Antibody variants against a bacterial DUF4926 domain-containing protein

The site on this bacterial DUF4926 domain-containing protein mixes aliphatic and aromatic side chains with acids and bases, spread over strands and loops. An antibody has to cover the nonpolar surface while leaving each polar group access to water or a partner. Every structure, gain, loss and neutral result described here is computed rather than measured.

Target sequence: MELPCDVLLHNSLIGLKGTAGTLVRINEAGYYEVDLTFGDKTHRVMLPIADTVVIEREPQPAGIEADFEIER

Starting antibody Fv: VH: EVQLLESGGGLVQPGGSLRLSCAASGFTFSSYAMSWVRQAPGKGLEWVSSIDANGSEIYYADSVKGRFTISRDNSKNTLYLQMNSLRAEDTAVYYCARDSGKGNGAFYELDVWGQGTTVTVSS VL: QAVLTQPASLSASPGASASLTCTLRSGFIVLLYIIYWYQQKPGSPPQYLLRYFTDKYKQQGSGVPSRFSGSKDASANAGILLISGLQSEDEADYYCMIYDHGEEVFGGGTKLTVL

Structure prediction before any mutation:
């Protein structure tokens, strides 16, 4: 996984349930460093790796649905 | 045993320059991020600058950006702060502090502090 | 830009408890930040006391008595340093700190007087 990347985050300790964010760095001391946006503010926070599930989001390709809709 | 010793403070006129040094001993200096934190007389703590273990990540407070340069020489176990274009508001005790988080990346608490060196900027 | 606001002073009696607040500026959410606390006595450099993220992720500094503890008040958007069983040696300045985009942000500090 190349960083930074878009992710979904789960951390029940602070109520993150499929929360969208950007994974910026994986800290050697055992934390994910992530950007979370709520409203117009972006927060740079540290989430413990041991209690945080990170799911990389695949980019949505522009125009790919038009290609898929062309069947014949 | 773990010690940090600042030096290089003194009296300087506005617009002048000083170079602060911080000698580290009793730990593997190259494994730790370092910070400079200052305290004006009778005032609170103000972060100045930080540098990670290998020098790849450097941060400055807006109040010093473009005037101060943090650096480190891991072969000499020494942290530096080059201070140019000094102003009266830079008058403070300057502390060298070690970040307890090893390696590069996010910083943690400042767990070891030096005794500070005094910089006075006055006409 | 993060701003941490602490009351300038607080007084409490020996044996009582003191609750020191560290309020984050509007637009910041205290639950998302690790709050670091430092003690500074006159003529000395600051000393690290503790950090608090959640009850599961907190850390007491080496040699710091258990009567010092951290918490958060989400409704006030504040970190809390609680000092119970106050002793005369607890008279000091106390600073909170967070990291904001790699930058250390200190509060203005609270002078605690033990009367």
């Amino acid at each position: 996984m190349e960083l930074p990347c878009d992710v979904l985050l789960h951390n029940s300790l602070i109520g993150l349930k499929g929360t969208a964010g950007t994974l910026v760095r994986i800290n050697e001391a055992g934390y994910y460093e992530v950007d979370l946006t709520f409203g117009d503010k972006t927060h740079r926070v540290m989430l413990p790796i041991a209690d945080t599930v990170v799911i990389e989001r695949e980019p949505q390709p522009a125009g790919i649905e038009a290609d898929f809709e062309i069947e014949r | 045993e773990v010690q940090l010793l600042e030096s290089g403070g003194g009296l300087v006129q506005p617009g002048g320059s000083l170079r602060l040094s911080c000698a580290a001993s009793g730990f593997t200096f190259s494994s730790y991020a370092m910070s400079w934190v200052r305290q004006a007389p009778g005032k609170g703590l103000e972060w100045v600058s930080s540098i990670d273990a290998n020098g790849s990540e450097i941060y400055y407070a807006d109040s010093v950006k473009g005037r101060f340069t943090i650096s480190r020489d891991n072969s000499k176990n020494t942290l530096y702060l080059q201070m140019n274009s000094l102003r009266a508001e830079d008058t403070a005790v300057y502390y060298c502090a070690r970040d307890s988080g090893k390696g590069n990346g996010a910083f943690y608490e400042l767990d070891v502090w030096g005794q500070g060196t005094t910089v006075t900027v006055s006409s | 830009q993060a701003v941490l606001t602490q009351p300038a002073s607080l007084s409490a009696s020996p044996g009582a408890s003191a609750s020191l607040t560290c309020t984050l500026r509007s637009g910041f959410i205290v639950l998302l930040y690790i709050i670091y606390w430092y003690q500074q006595k006159p003529g000395s450099p600051p000393q690290y006391l503790l950090r608090y993220f959640t009850d599961k992720y907190k850390q007491q500094g080496s040699g710091v008595p258990s009567r010092f503890s951290g918490s958060k008040d989400a409704s006030a958007n504040a970190g809390i340093l609680l000092i119970s069983g106050l002793q005369s040696e607890d008279e000091a300045d106390y600073y909170c700190m967070i990291y904001d985009h790699g930058e250390e942000v200190f509060g203005g500090g609270t002078k605690l007087t033990v009367l």

Numbering is sequential along each chain. Each mutant is built on and compared with the reference, the best design so far, initially this Fv.

The first mutant is heavy-chain A106S + light-chain Y57N. The alanine rests on target N27, while the tyrosine lies against target L13, P48 and D51 and hydrogen-bonds to D51. As modeled, the pair appears to impair binding. No reliable pose emerges. Losing the ring's broad contact is a plausible cause, but the replacements are not separated.

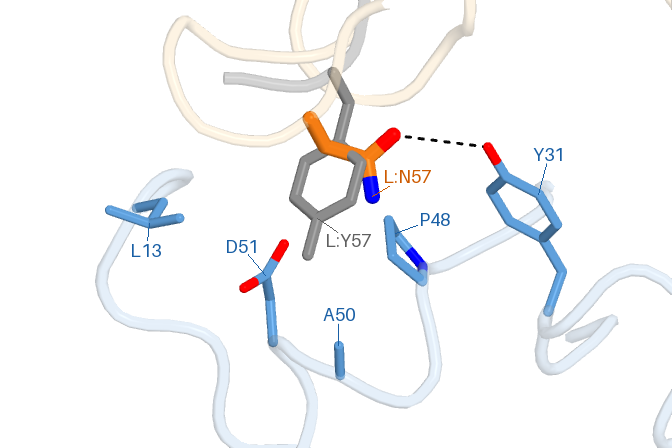
Light-chain Y57N, with the old side chain gray, the new one orange, and target L13, Y31, P48, A50 and D51 blue. In every panel, a dashed line is a polar contact in that particular model; a bond that most other predictions lack is treated as absent in the text.

Heavy-chain E57Y + heavy-chain G103H + light-chain Y57R changes that tyrosine again, along with a glutamate salt-bridged to target R25 and a glycine grazing target E28. The combination is predicted to disfavor complex formation. Its geometry is uncertain, though it may suffer from removing an ion pair and an aromatic contact together.

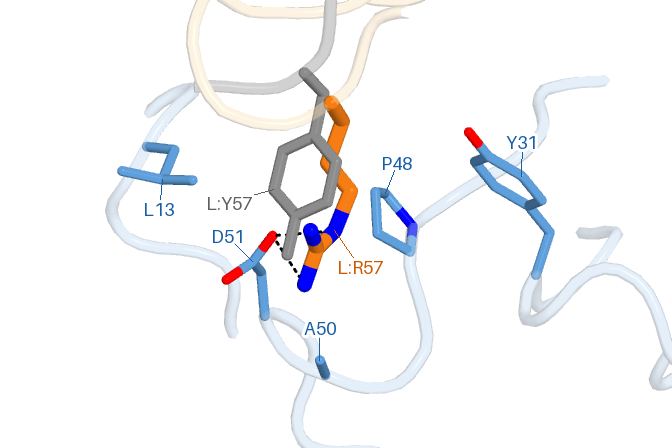
Light-chain Y57R with target L13, P48 and D51.

Heavy-chain G103R alone replaces the glycine beside target E28. It makes a roughly equivalent predicted binder and is not kept. The arginine finds no steady partner despite the nearby acid, and only light-chain packing shifts. Proximity to an opposite charge apparently does not ensure a salt bridge.

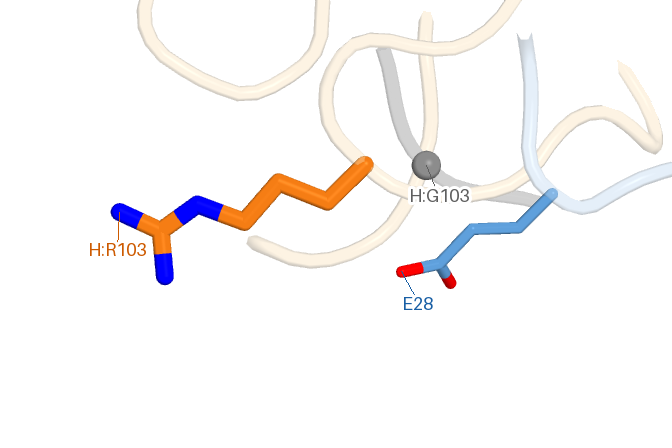
Heavy-chain G103R with target E28.

Light-chain Y33T replaces a tyrosine that both leans on and hydrogen-bonds to target H43. Modeled binding is impaired. The complex cannot be placed with confidence, but threonine is probably too short to cover the histidine as a ring does.

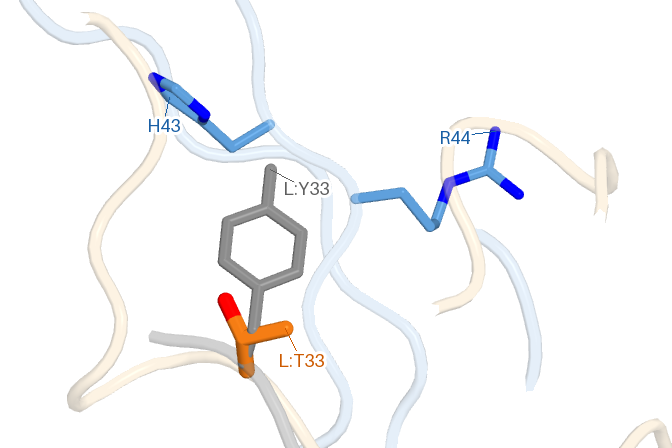
Light-chain Y33T with target H43 and R44.

In heavy-chain G105Q + heavy-chain Y108Q + light-chain L32H, the original glycine skims target R25, the tyrosine contacts target A29, Y31 and M46, and the leucine meets target F38, H43 and V45. Complex formation seems disfavored in the prediction, with no dependable pose. Making two packing residues more polar may be responsible.

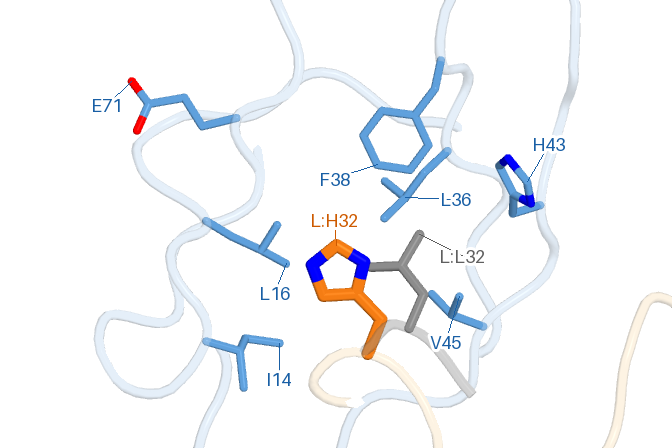
Light-chain L32H with target I14, L16, L36, F38, H43 and V45.

Light-chain L32W changes only that leucine against target F38, H43 and V45. The result is a poorer predicted binder whose placement is unresolved. Since tryptophan is also hydrophobic, size and shape likely matter here.

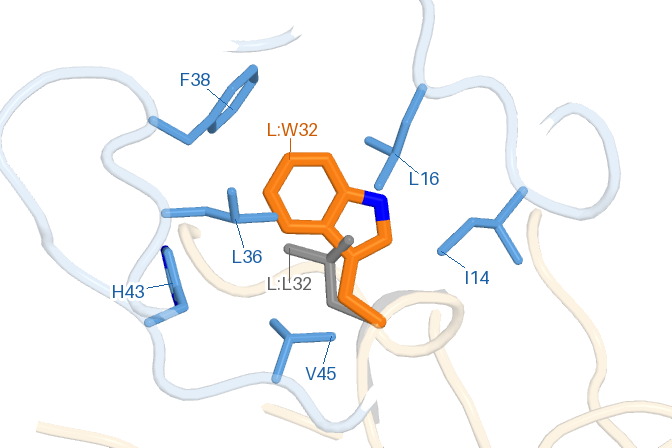
Light-chain L32W with target F38, H43 and V45.

Light-chain Y33T + K56F replaces the tyrosine on target H43 and a lysine that touches target L13 and forms a salt bridge with target D51. The modeled pair appears to impair binding and gives no trustworthy contacts. The threonine is already unfavorable alone, so the lysine's own value remains open.

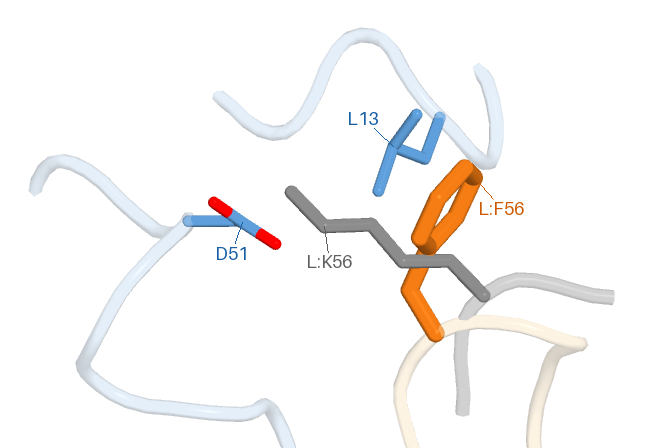
Light-chain K56F with target L13 and D51.

Heavy-chain K102Y + light-chain Y57I alters a lysine at the edge of target E28 and the tyrosine over target L13, P48 and D51. Computed complex formation is less favorable, and the pose is unsettled. All three mutants lacking this tyrosine fall behind, suggesting that its ring and hydroxyl are useful, although none changes it alone.

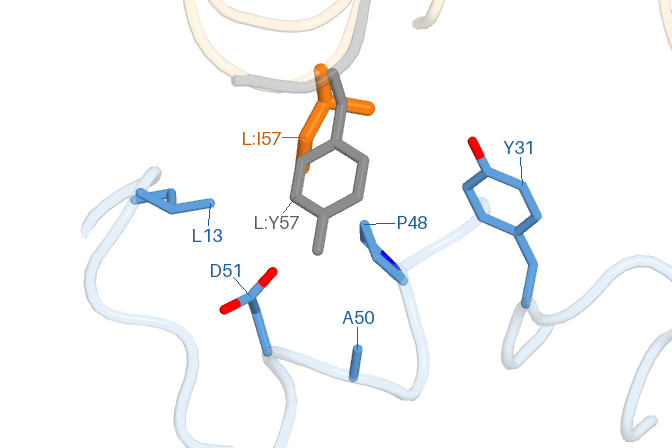
Light-chain Y57I, overlaid on the reference pose, with target L13, P48 and D51.

Heavy-chain G105D + A106Q enlarges two small CDR-H3 residues, the first brushing target R25 and the second resting on target N27. It is expected to be a poorer binder, so the starting Fv remains the reference. Without a reliable structure, the contacts offer no explanation.

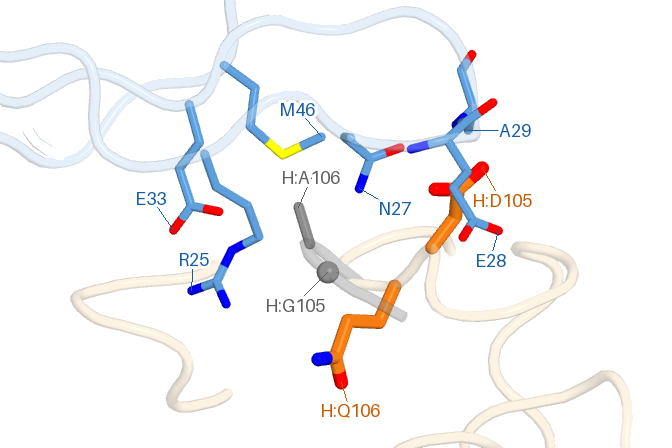
Heavy-chain G105D + A106Q, overlaid on the reference pose, with target R25, N27, E28 and E33.

Heavy-chain F107M replaces a phenylalanine that scarcely reaches target M46. Modeled binding is greatly enhanced, and this mutant becomes the reference. Methionine settles against target A29 and Y31, taking over those contacts from heavy-chain Y108, while heavy-chain A106 loses its packing against target N27. A flexible nonpolar chain probably fits where the rigid ring could not.

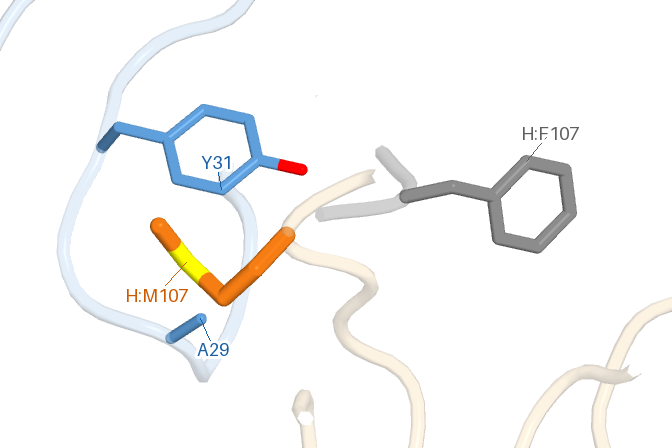
Heavy-chain F107M with target A29 and Y31.

Heavy-chain A106L changes an alanine whose backbone now hydrogen-bonds to target N27. Predicted complex formation is essentially unaffected, and alanine stays. Leucine keeps the same bond, and light-chain I34 gains contact with target Y31. An interaction made through the backbone may benefit little from a larger side chain.

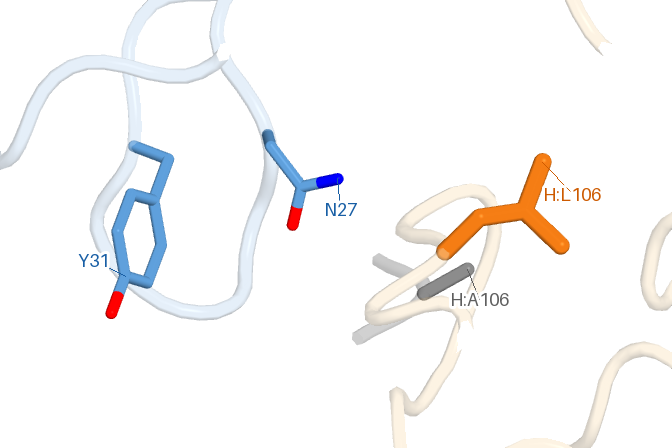
Heavy-chain A106L with target N27 and Y31.

Light-chain Y33W + F53Q replaces the tyrosine bonded to target H43 and a phenylalanine lying on target I14 and P48. The pair makes a better predicted binder and is carried forward. Tryptophan gives up the hydrogen bond but covers target H43 and V45, while glutamine hydrogen-bonds to the backbone of target M46. Among other shifts, heavy-chain N104 gains a backbone hydrogen bond to target R25 as heavy-chain E57 loses its salt bridge, and light-chain F28 takes over from light-chain L32 on target H43. The wider ring, the glutamine's bond or both could account for the gain.

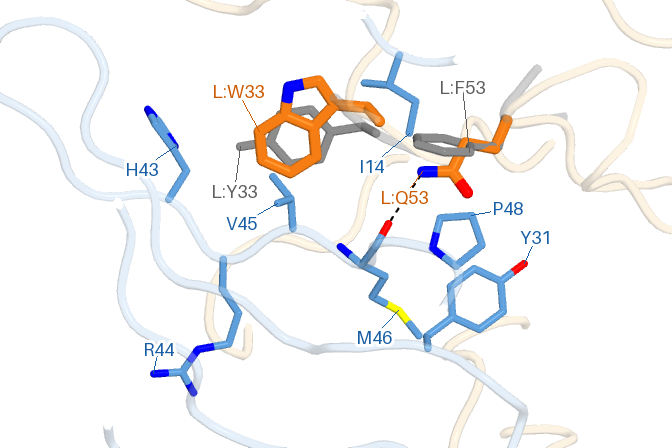
Light-chain Y33W + F53Q with target I14, H43, V45, M46 and P48.

Next is heavy-chain G105D + heavy-chain A106F + light-chain Y99A. The glycine lightly touches target N27, E28 and A29, the alanine has its backbone bond to target N27, and the tyrosine grazes target R44. The modeled set appears to enhance binding and becomes the reference. Aspartate contacts target N27 and hydrogen-bonds to the backbone of target E28, despite the nearby negative charges of target E28 and E33. Phenylalanine preserves the backbone bond, and the new alanine remains peripheral. The heavy-chain E57 salt bridge returns, while heavy-chain N104 and Y108 lose contacts with target E28 and E33, respectively. The same aspartate appears in an earlier unfavorable mutant, so context probably matters and no single replacement earns the credit.

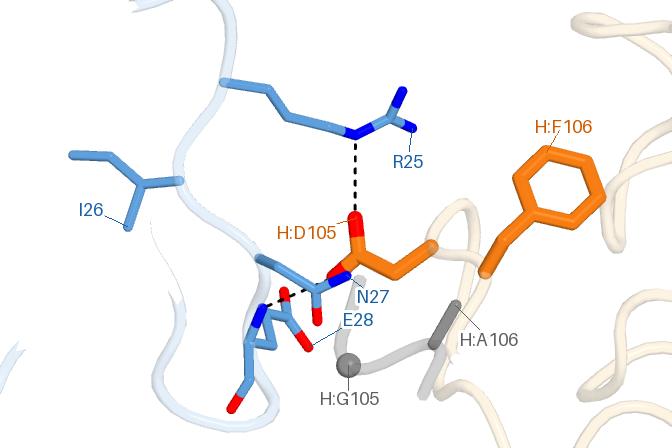
Heavy-chain G105D + A106F with target R25, I26, N27 and E28, the previous binder overlaid on the new pose.

Light-chain I34D + R51F changes an isoleucine packed against target Y31 and M46 and a framework arginine in faint contact with target Y31. Complex formation is predicted to be strongly disfavored. Both new residues hardly reach the target. Trading nonpolar packing for a carboxylate that is costly to dehydrate is a likely cause, though the framework change may contribute.

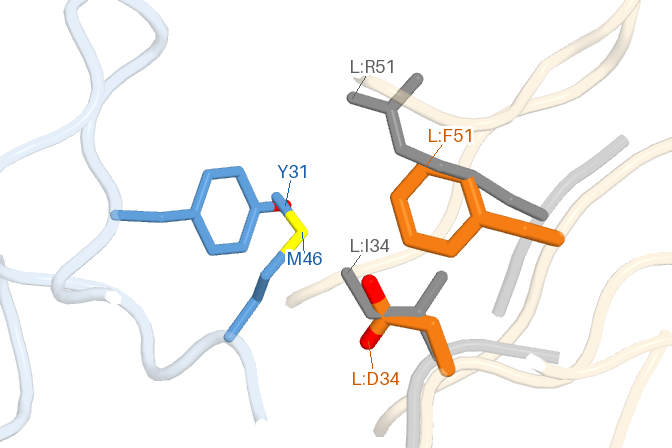
Light-chain I34D + R51F with target Y31 and M46.

Heavy-chain Y59G + light-chain L32E replaces a tyrosine skimming target R44 and the leucine now nestled among target I14, L16, L36 and F38. This makes a far poorer predicted binder, with no credible pose, and the reference stands. A charge would plausibly suit that hydrophobic cluster badly, and glycine may also loosen CDR-H2.

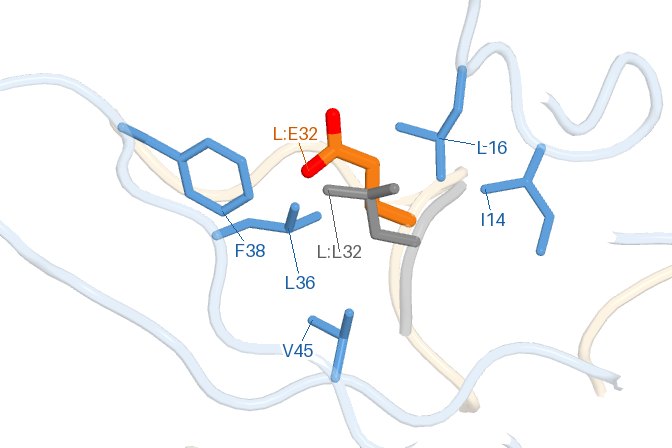
Light-chain L32E, overlaid on the reference pose, with target I14, L16, L36, F38 and V45.

The best design overall carries heavy-chain G105D + A106F + F107M and light-chain Y33W + F53Q + Y99A. It is predicted to bind far better than the starting Fv, with a confidently modeled interface.

Final sequence: VH: EVQLLESGGGLVQPGGSLRLSCAASGFTFSSYAMSWVRQAPGKGLEWVSSIDANGSEIYYADSVKGRFTISRDNSKNTLYLQMNSLRAEDTAVYYCARDSGKGNDFMYELDVWGQGTTVTVSS VL: QAVLTQPASLSASPGASASLTCTLRSGFIVLLWIIYWYQQKPGSPPQYLLRYQTDKYKQQGSGVPSRFSGSKDASANAGILLISGLQSEDEADYYCMIADHGEEVFGGGTKLTVL

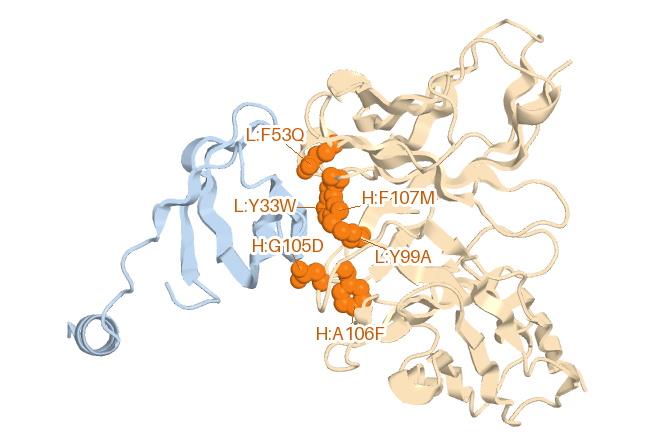
The whole final complex, with the target pale blue, the binder pale orange and side chains that differ from the start as orange spheres.

The predictions favor well-fitted nonpolar side chains on two patches. Target A29, Y31 and M46 take methionine at heavy-chain 107, the only replacement with an isolated benefit, flanked by heavy-chain Y108 and light-chain I34. Target I14, L16, L36 and F38 take leucine at light-chain 32. Aromatic rings are favored at light-chain 33, over target H43 and V45, and probably at light-chain 57, where tyrosine meets target P48 and D51.

Around these patches, the favored model pairs heavy-chain E57 with target R25 and light-chain K56 with target D51, and engages the target backbone through heavy-chain D105 and light-chain Q53 and D100, though none of these is tested alone. Extra bulk at heavy-chain 103 or 106 brings no predicted gain in the single mutants. The predictions argue against shrinking light-chain 33 to threonine or enlarging light-chain 32 to tryptophan and, from combined mutants only, against removing light-chain Y57 or placing acids at light-chain 32 and 34.